# Substitutions in a minibinder against very short patch repair endonuclease

The target is the very short patch repair endonuclease of Bradyrhizobium.

Target sequence: MAQVRSKNTTPEMAVRKAAHALGLRFRLHRKDLPGTPDLVFSSRRIALFVHGCFWHRHDCRRASMPASNVEYWTAKFDRNIRRDARAAVDLREVGWRCVRIWECEANDPRKLVRILRRKVVARSPKTR

Starting binder sequence: GFLEDLDDEEKEELLELVKYEVMVEMLKLMTKNGFKNQGARLINLMKKGNYAEIFRYMREMMKIIKVNQSKGGKKEAQAMAKKLDQ

Computed backbone of the complex, before any changes:
Amino acid sequence: MAQVRSKNTTPEMAVRKAAHALGLRFRLHRKDLPGTPDLVFSSRRIALFVHGCFWHRHDCRRASMPASNVEYWTAKFDRNIRRDARAAVDLREVGWRCVRIWECEANDPRKLVRILRRKVVARSPKTR
Amino acid sequence: GFLEDLDDEEKEELLELVKYEVMVEMLKLMTKNGFKNQGARLINLMKKGNYAEIFRYMREMMKIIKVNQSKGGKKEAQAMAKKLDQ
Repeated sequence: MAQVRSKNTTPEMAVRKAAHALGLRFRLHRKDLPGTPDLVFSSRRIALFVHGCFWHRHDCRRASMPASNVEYWTAKFDRNIRRDARAAVDLREVGWRCVRIWECEANDPRKLVRILRRKVVARSPKTR
Repeated sequence: GFLEDLDDEEKEELLELVKYEVMVEMLKLMTKNGFKNQGARLINLMKKGNYAEIFRYMREMMKIIKVNQSKGGKKEAQAMAKKLDQ
């Protein structure tokens, strides 16, 4: 059963636009690589994932989490972390590096460009 | 090995994954031991992103869980958890 993602999400579109503006060539080869990456930079052997940023930046929701939701969110976090870790391992085994861009990072175009320069443009294509 | 072969960005990514895995395993342990209210508080601390506060809370909860798992320690552990959350 394929996991359905929301089509053309704003963070995913922002990353594509920023990568294009930086002159990066990429393809959407998500199904051909472990984890189904959102963007693939073949010459650099980098697979890029755009993820919701609850963990890293947390969402901007103001309400405290009620205890009744803890088991649901714990299971969701566990599943997401294990999936992400497995994809990173599998990608490295076939010679690719995994890059993650968080939703909150993608929402600021200047920050996003700086992050793409650091995580994609500046990195050596020969490091495993 | 594996760690020596990683560049700086790969090391940073791995460290973030390890931090999150530790936090998730702690949430599982807290839920298993009857501390769902404290689990909700830990998730809220994680949303703020202050690692020092997060790890301090986790250390205190580990002490409480050890007491909870000791013979006859459940009442004491609940009292300790209530005090921690004040």

All structures here are computed, so every effect on binding is a prediction rather than a measurement.

## Round 1: K28→W

The binder is altered by K28→W, and its predicted grip on the target is thereby greatly loosened. In the starting design, which serves as the first reference, K28 of helix 1 lies against target D78 and forms a salt bridge with it, despite the nearby positive charge of target R82. With tryptophan, the binder cannot be placed reliably. The lost charge pair, the bulky ring or both may be responsible, and lysine is retained.

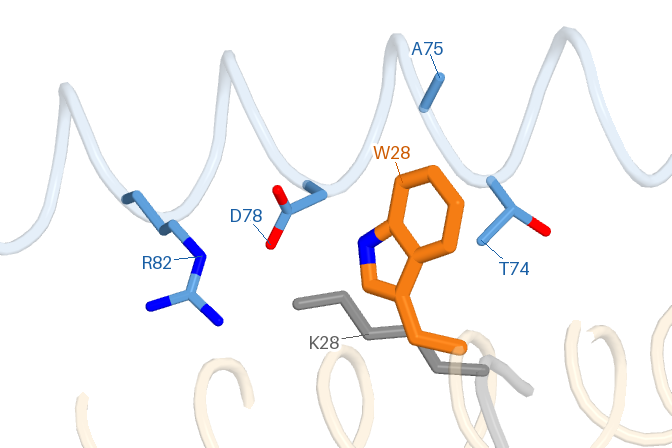
K28→W, with the old side chain in gray, the new one in orange and target T74, A75, D78 and R82 in blue. Each close-up shows one of several predicted models, with close polar atoms joined by dashes; the text counts only contacts that most of the models share.

## Round 2: D5→Y

D5→Y is predicted to render the binder far less potent at binding than the reference. D5 sits in the loop before helix 1 and has a backbone hydrogen bond to target R92. The tyrosine variant yields no dependable complex and is set aside. A backbone contact does little to explain so large an effect, although the loop may accommodate an aromatic ring poorly.

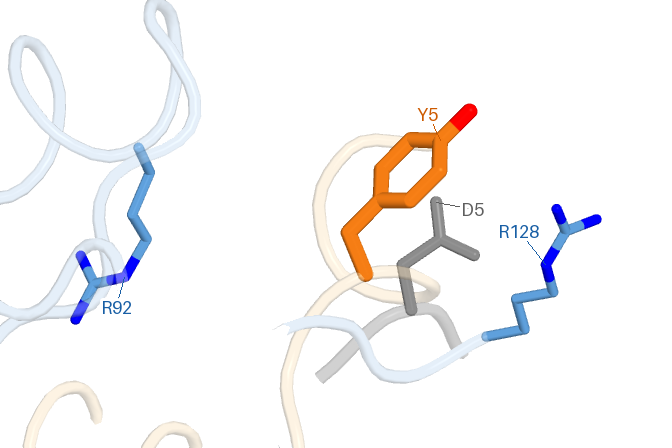
D5→Y, shown with target R92 and R128.

## Round 3: K47→G

Modeling suggests that, upon K47→G, the binder gains affinity. K47, in helix 2, only grazes target F54, D59, R61 and A63, and the glycine is in similarly faint contact with target W55 and H56. These contacts do not explain the gain, though removing a long cationic side chain near target R61 might help. The G47 variant becomes the reference.

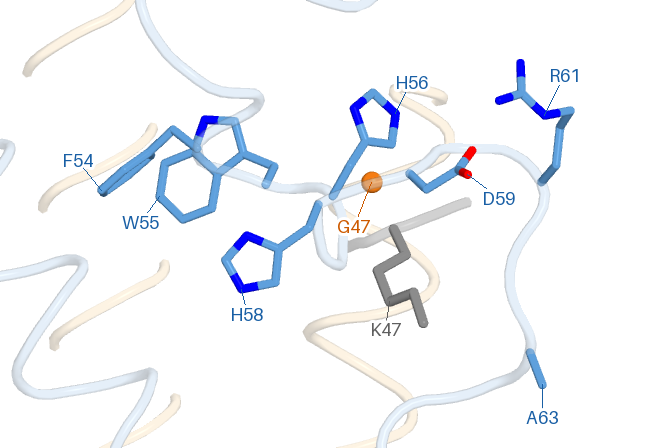
K47→G among target residues including F54, W55, H56, D59, R61 and A63.

## Round 4: E9→Q

What E9→Q does, in the prediction, is reduce binding sharply. E9, in helix 1, forms a salt bridge with target R118 and rests against target R123. Glutamine has much the same shape but no charge, and the variant finds no convincing position on the target. One possible reading is that a polar group is costly here once it has no ionic pairing to compensate. The reference is unchanged.

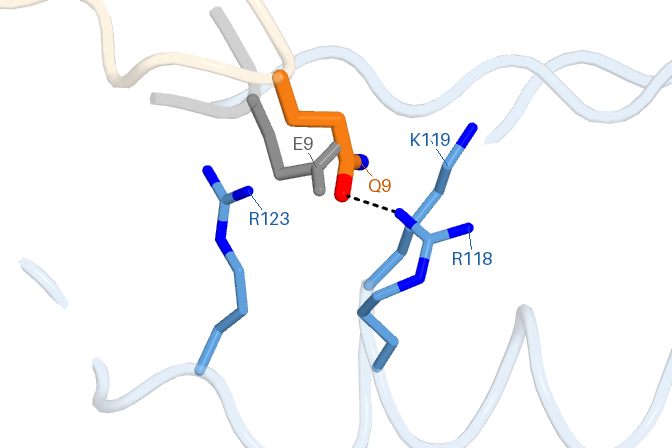
E9→Q beside target R118, K119 and R123.

## Round 5: K36→N

The substitution K36→N is made, and the binder's computed grip stays about as it was. K36, in helix 2, lies against target E71 in a salt bridge, whereas the shorter, neutral asparagine scarcely reaches target V70 and E71. This charge pair therefore appears to contribute little, as is common for salt bridges that compete with water. The reference keeps K36.

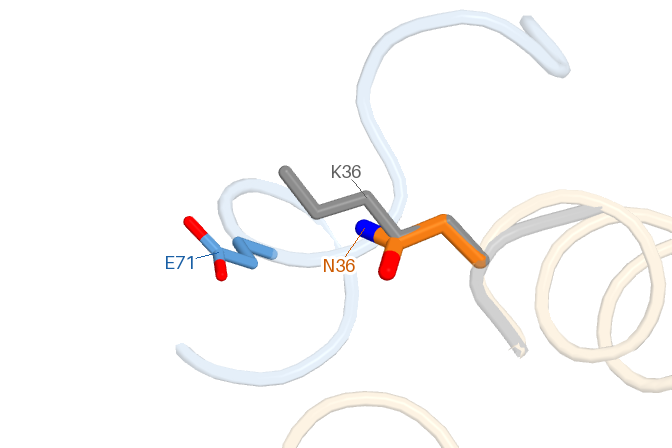
K36→N near target E71, with the old binder superimposed on the new pose.

## Round 6: E10→Q

E10→Q is expected to make the binder less potent at binding than the reference. Both side chains lie against target R97 from helix 1, but only glutamate forms a salt bridge with target R92. Elsewhere, binder E9 switches its salt bridge from target R118 to R123, and binder L27 gains contact with target F77. These adjustments seem not to repay the lost charge, and E10 stays.

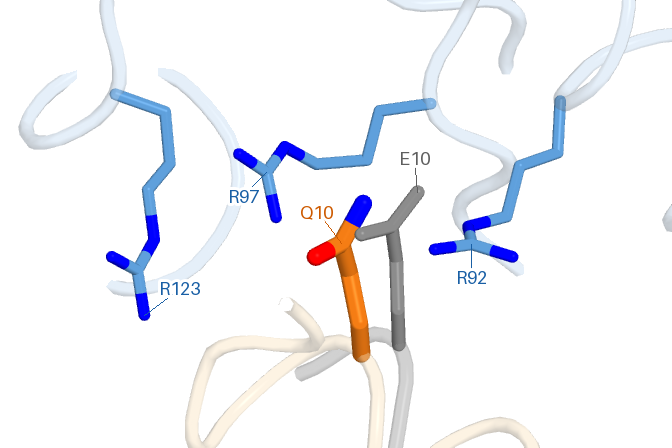
E10→Q, shown with target R92, R97 and R123.

## Round 7: E9→V

The models indicate that, upon E9→V, the binder gains affinity. Valine gives up the salt bridge with target R118, keeps the contact with target R123 and adds one with target K119. Binder Y20 also comes to rest on target F54.

Since glutamine and valine both remove the charge, its loss cannot alone account for round 4. Lysine and arginine have hydrocarbon stems, and a compact nonpolar side chain plausibly suits these better than an amide does. V9 joins G47 in the reference.

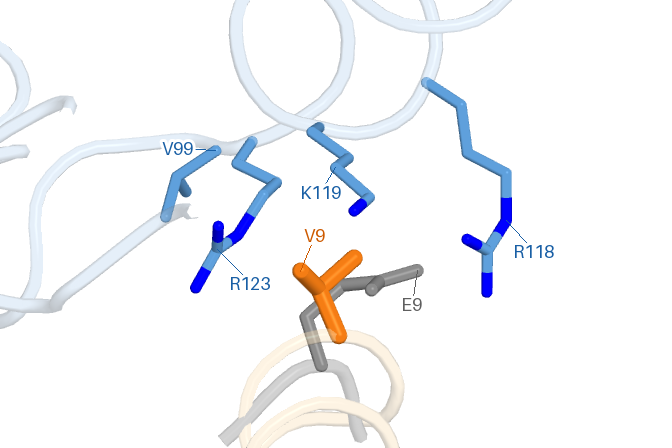
E9→V beside target V99, R118, K119 and R123.

## Round 8: L27→G

In essence, L27→G cuts predicted binding severely. L27, in helix 1, covers T74 and F77 on a target helix, and without its side chain no credible bound arrangement emerges. Glycine removes a hydrophobic contact and also tends to destabilize helices, so either effect could contribute. Leucine is retained.

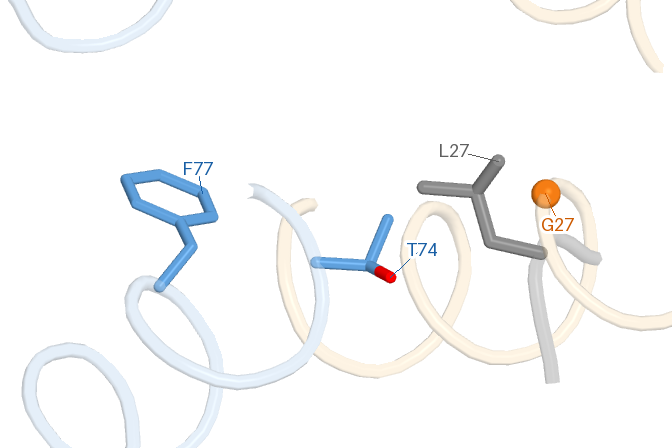
L27→G opposite target T74 and F77.

## Round 9: D5→E

The binder is altered by D5→E, which leaves its modeled hold on the target essentially unchanged. In the current reference, D5 has a backbone hydrogen bond to target K126, while glutamate instead forms a salt bridge with target R92. Taken with the tyrosine result, this suggests that either acid suits these basic surroundings better than a large neutral ring. D5 remains in the reference.

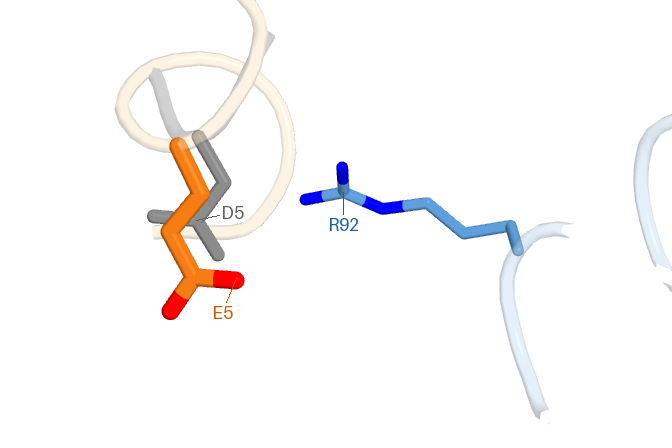
D5→E near target R92.

## Round 10: F2→E

F2→E is predicted to leave the binder about as potent at binding as the reference. The ring of F2, in the N-terminal loop, leans on target R92, and the glutamate variant replaces this contact with a backbone hydrogen bond to the same residue. The interactions may be of similar value, or neither may matter much so near the chain end. The substitution is not carried forward.

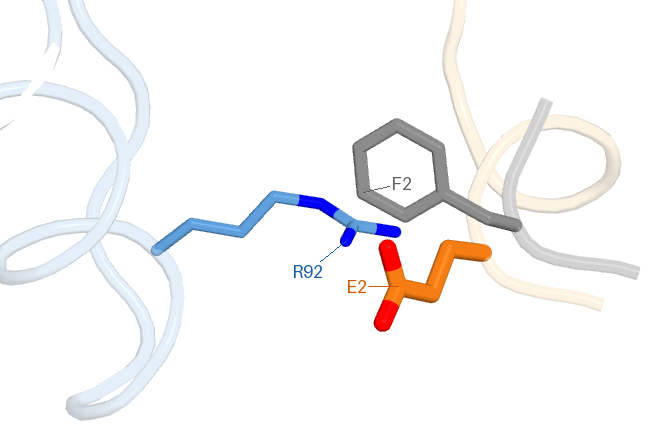
F2→E beside target R92.

## Round 11: E12→K

Modeling suggests that, upon E12→K, the binder loses much of its affinity. E12, in helix 1, forms a salt bridge with target R118, whereas lysine makes no persistent contact with the target. Reversing the charge probably turns an attraction into a repulsion, so the result may reflect more than the missing bridge. E12 is kept.

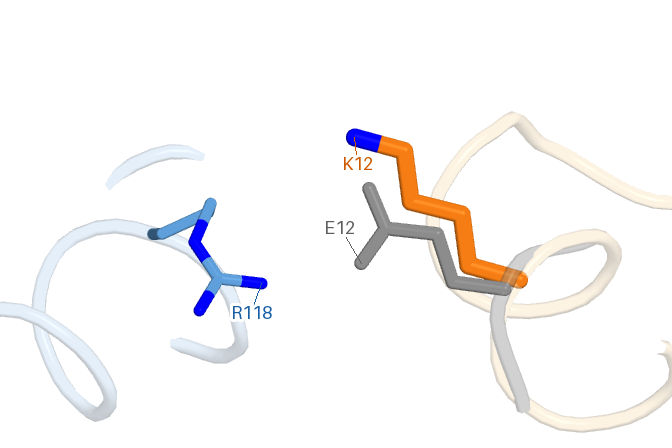
E12→K, shown with target R118.

## Round 12: G39→A

What G39→A does is leave predicted binding much as it was. G39, in helix 2, only brushes target V70, and the methyl group of alanine makes this a fuller nonpolar contact. There appears to be room for the methyl but little reward for it, and the reference keeps glycine.

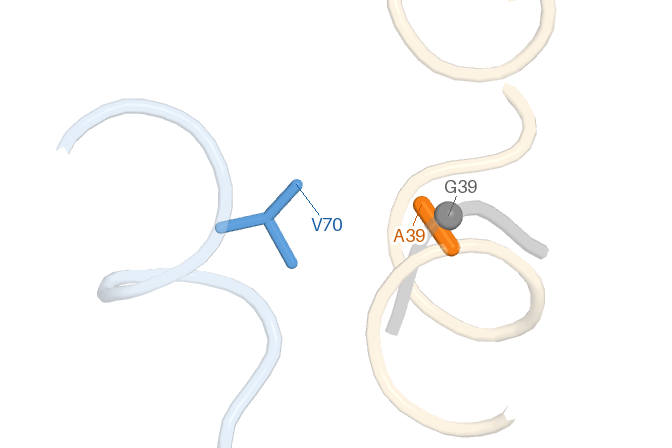
G39→A next to target V70.

## Round 13: D7→Q

The binder receives D7→Q, and its computed grip is thereby loosened. From the N-terminal loop, D7 forms salt bridges with target R97 and R123. Glutamine lies against target R97 and hydrogen bonds to it, but cannot pair ionically.

Neighboring contacts also disappear: the backbone hydrogen bond of binder D5 and the salt bridge of binder E10, both to target K126, and the contact of binder V9 with target R123. The aspartate, which is retained, may thus help position this whole segment.

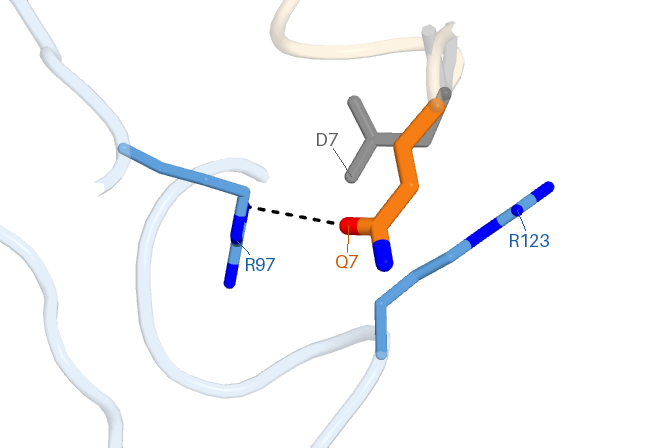
D7→Q beside target R97 and R123.

## Round 14: Y20→E

Y20→E is expected to render the binder more potent at binding than the reference. Y20, in helix 1, sits against target F54, W55, I81 and W102. Glutamate preserves the contacts with target W55 and I81 and adds a salt bridge with target R100.

Although the site looks well suited to an aromatic ring, the new charge pair apparently outweighs the packing that is given up. The methylene groups of glutamate can presumably meet the nonpolar surface while its carboxylate reaches the arginine. The reference now carries V9, E20 and G47.

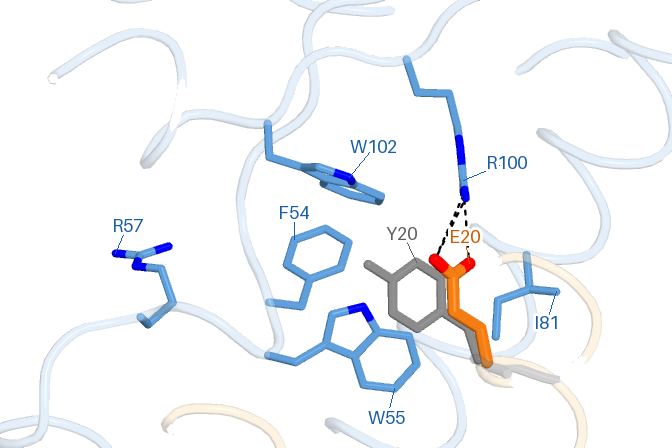
Y20→E among target F54, W55, R57, I81, R100 and W102.

## Round 15: A40→Y

The models indicate that, upon A40→Y, the binder loses affinity. A40, in helix 2, makes only glancing contact with target M65 and V70. Tyrosine hydrogen bonds to the backbone of target M65 and rests on target A67, while binder E25 gains a salt bridge with target R82. However, binder I43 loses its contact with target M65. The large ring may disturb existing packing that is worth more than the additions, and alanine stays.

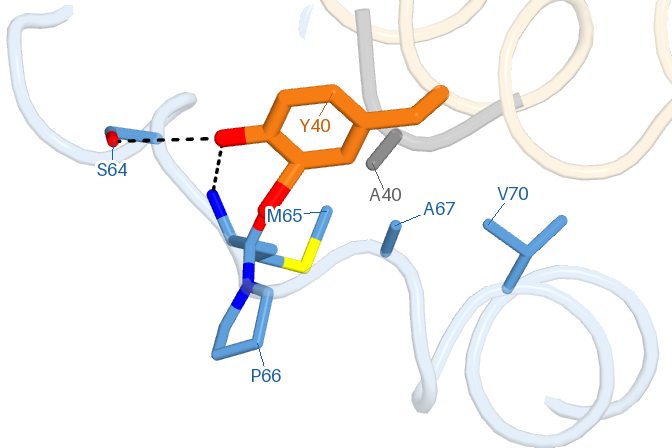
A40→Y, shown with target S64, M65, P66, A67 and V70.

## Round 16: G39→A

Applied now to the reference containing E20, G39→A again leaves computed binding about level. As before, alanine settles against target V70, which glycine hardly reaches. The agreement between backgrounds supports the view that this small contact adds little, and it is not adopted.

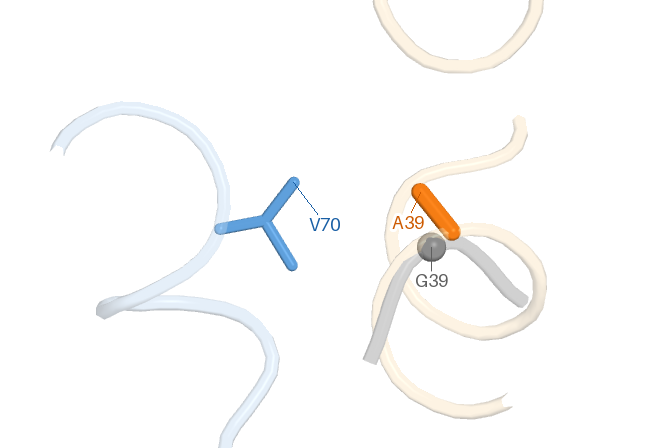
G39→A, shown with target V70.

## Round 17: L6→E

The binder is altered by L6→E, and its predicted grip is greatly weakened. L6, in the N-terminal loop, lies against target R92. An acid might seem a natural partner for that arginine, yet the variant has no trustworthy placement on the target. The position probably needs nonpolar packing, and another negative charge among binder D5, D7 and E10 may also unsettle the loop. Leucine is kept.

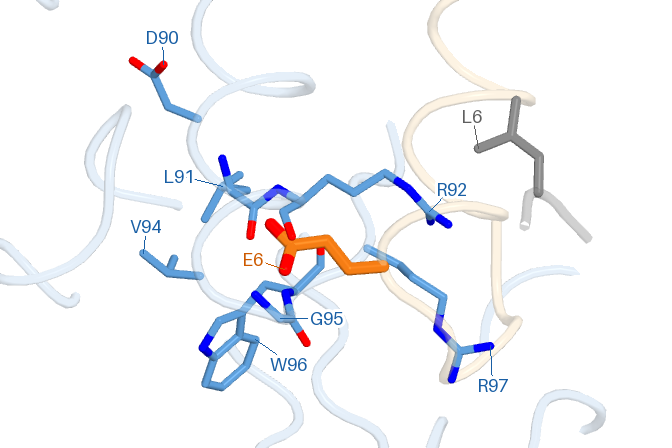
L6→E, with the variant superimposed on the earlier design's pose, near target residues including D90, L91, R92 and R97.

## Round 18: F2→D

F2→D is predicted to leave the binder roughly equal to the reference in binding potency. As with glutamate, the ring's contact with target R92 gives way to a backbone hydrogen bond. Binder E20 additionally touches and hydrogen bonds to target H56, without evident net benefit. Position 2 again appears tolerant, and the reference stands.

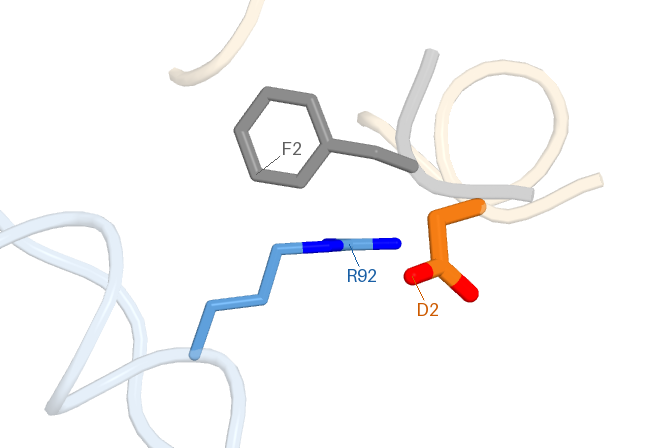
F2→D near target R92.

## The design carrying E9→V, Y20→E and K47→G

The best design of the series is the reference established in round 14. It ranks far above the starting design in predicted binding, and its interface is modeled with confidence.

Final binder sequence: GFLEDLDDVEKEELLELVKEEVMVEMLKLMTKNGFKNQGARLINLMGKGNYAEIFRYMREMMKIIKVNQSKGGKKEAQAMAKKLDQ

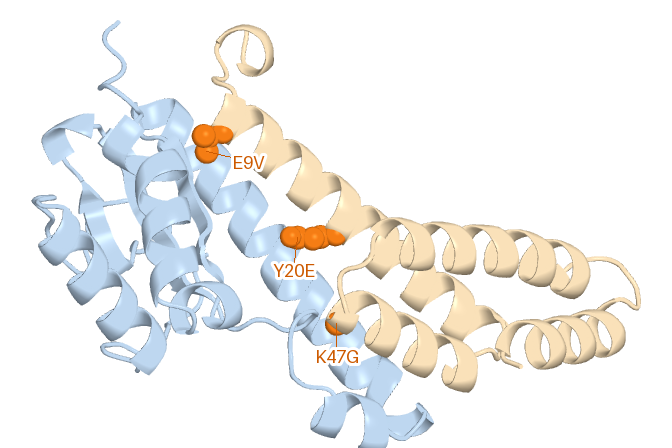
The whole final complex, with the target in pale blue, the binder in pale orange and the substitutions E9→V, Y20→E and K47→G marked by orange spheres.

## What the target favors in a binder

The predictions favor acidic side chains at particular positions facing the target's basic surface. Binder D7 pairs with target R97 and R123, binder E10 with target R92 and K126, and binder E12 with target R118. At binder position 20, glutamate is preferred to tyrosine, apparently because it reaches target R100 while still touching target W55 and I81. Opposite the acidic target D78, the polarity is reversed, and binder K28 is strongly preferred to tryptophan.

Nonpolar side chains are favored among these charges: binder L6 against target R92, binder V9 against target K119 and R123, and binder L27 against target T74 and F77. A basic target residue therefore does not always call for an acid. Binder V24, I43 and M46 also gather around target F77, although no substitution tests their importance.

In helix 2, glycine is preferred to lysine at position 47. The substitutions tried at binder positions 2, 36 and 39 make little difference, and position 5 accepts either acid. The predictions argue against neutralizing binder D7 or E10, reversing the charge of E12, putting an acid at position 6 or glutamine at position 9, removing the L27 side chain, and introducing large aromatic rings at positions 5, 28 or 40.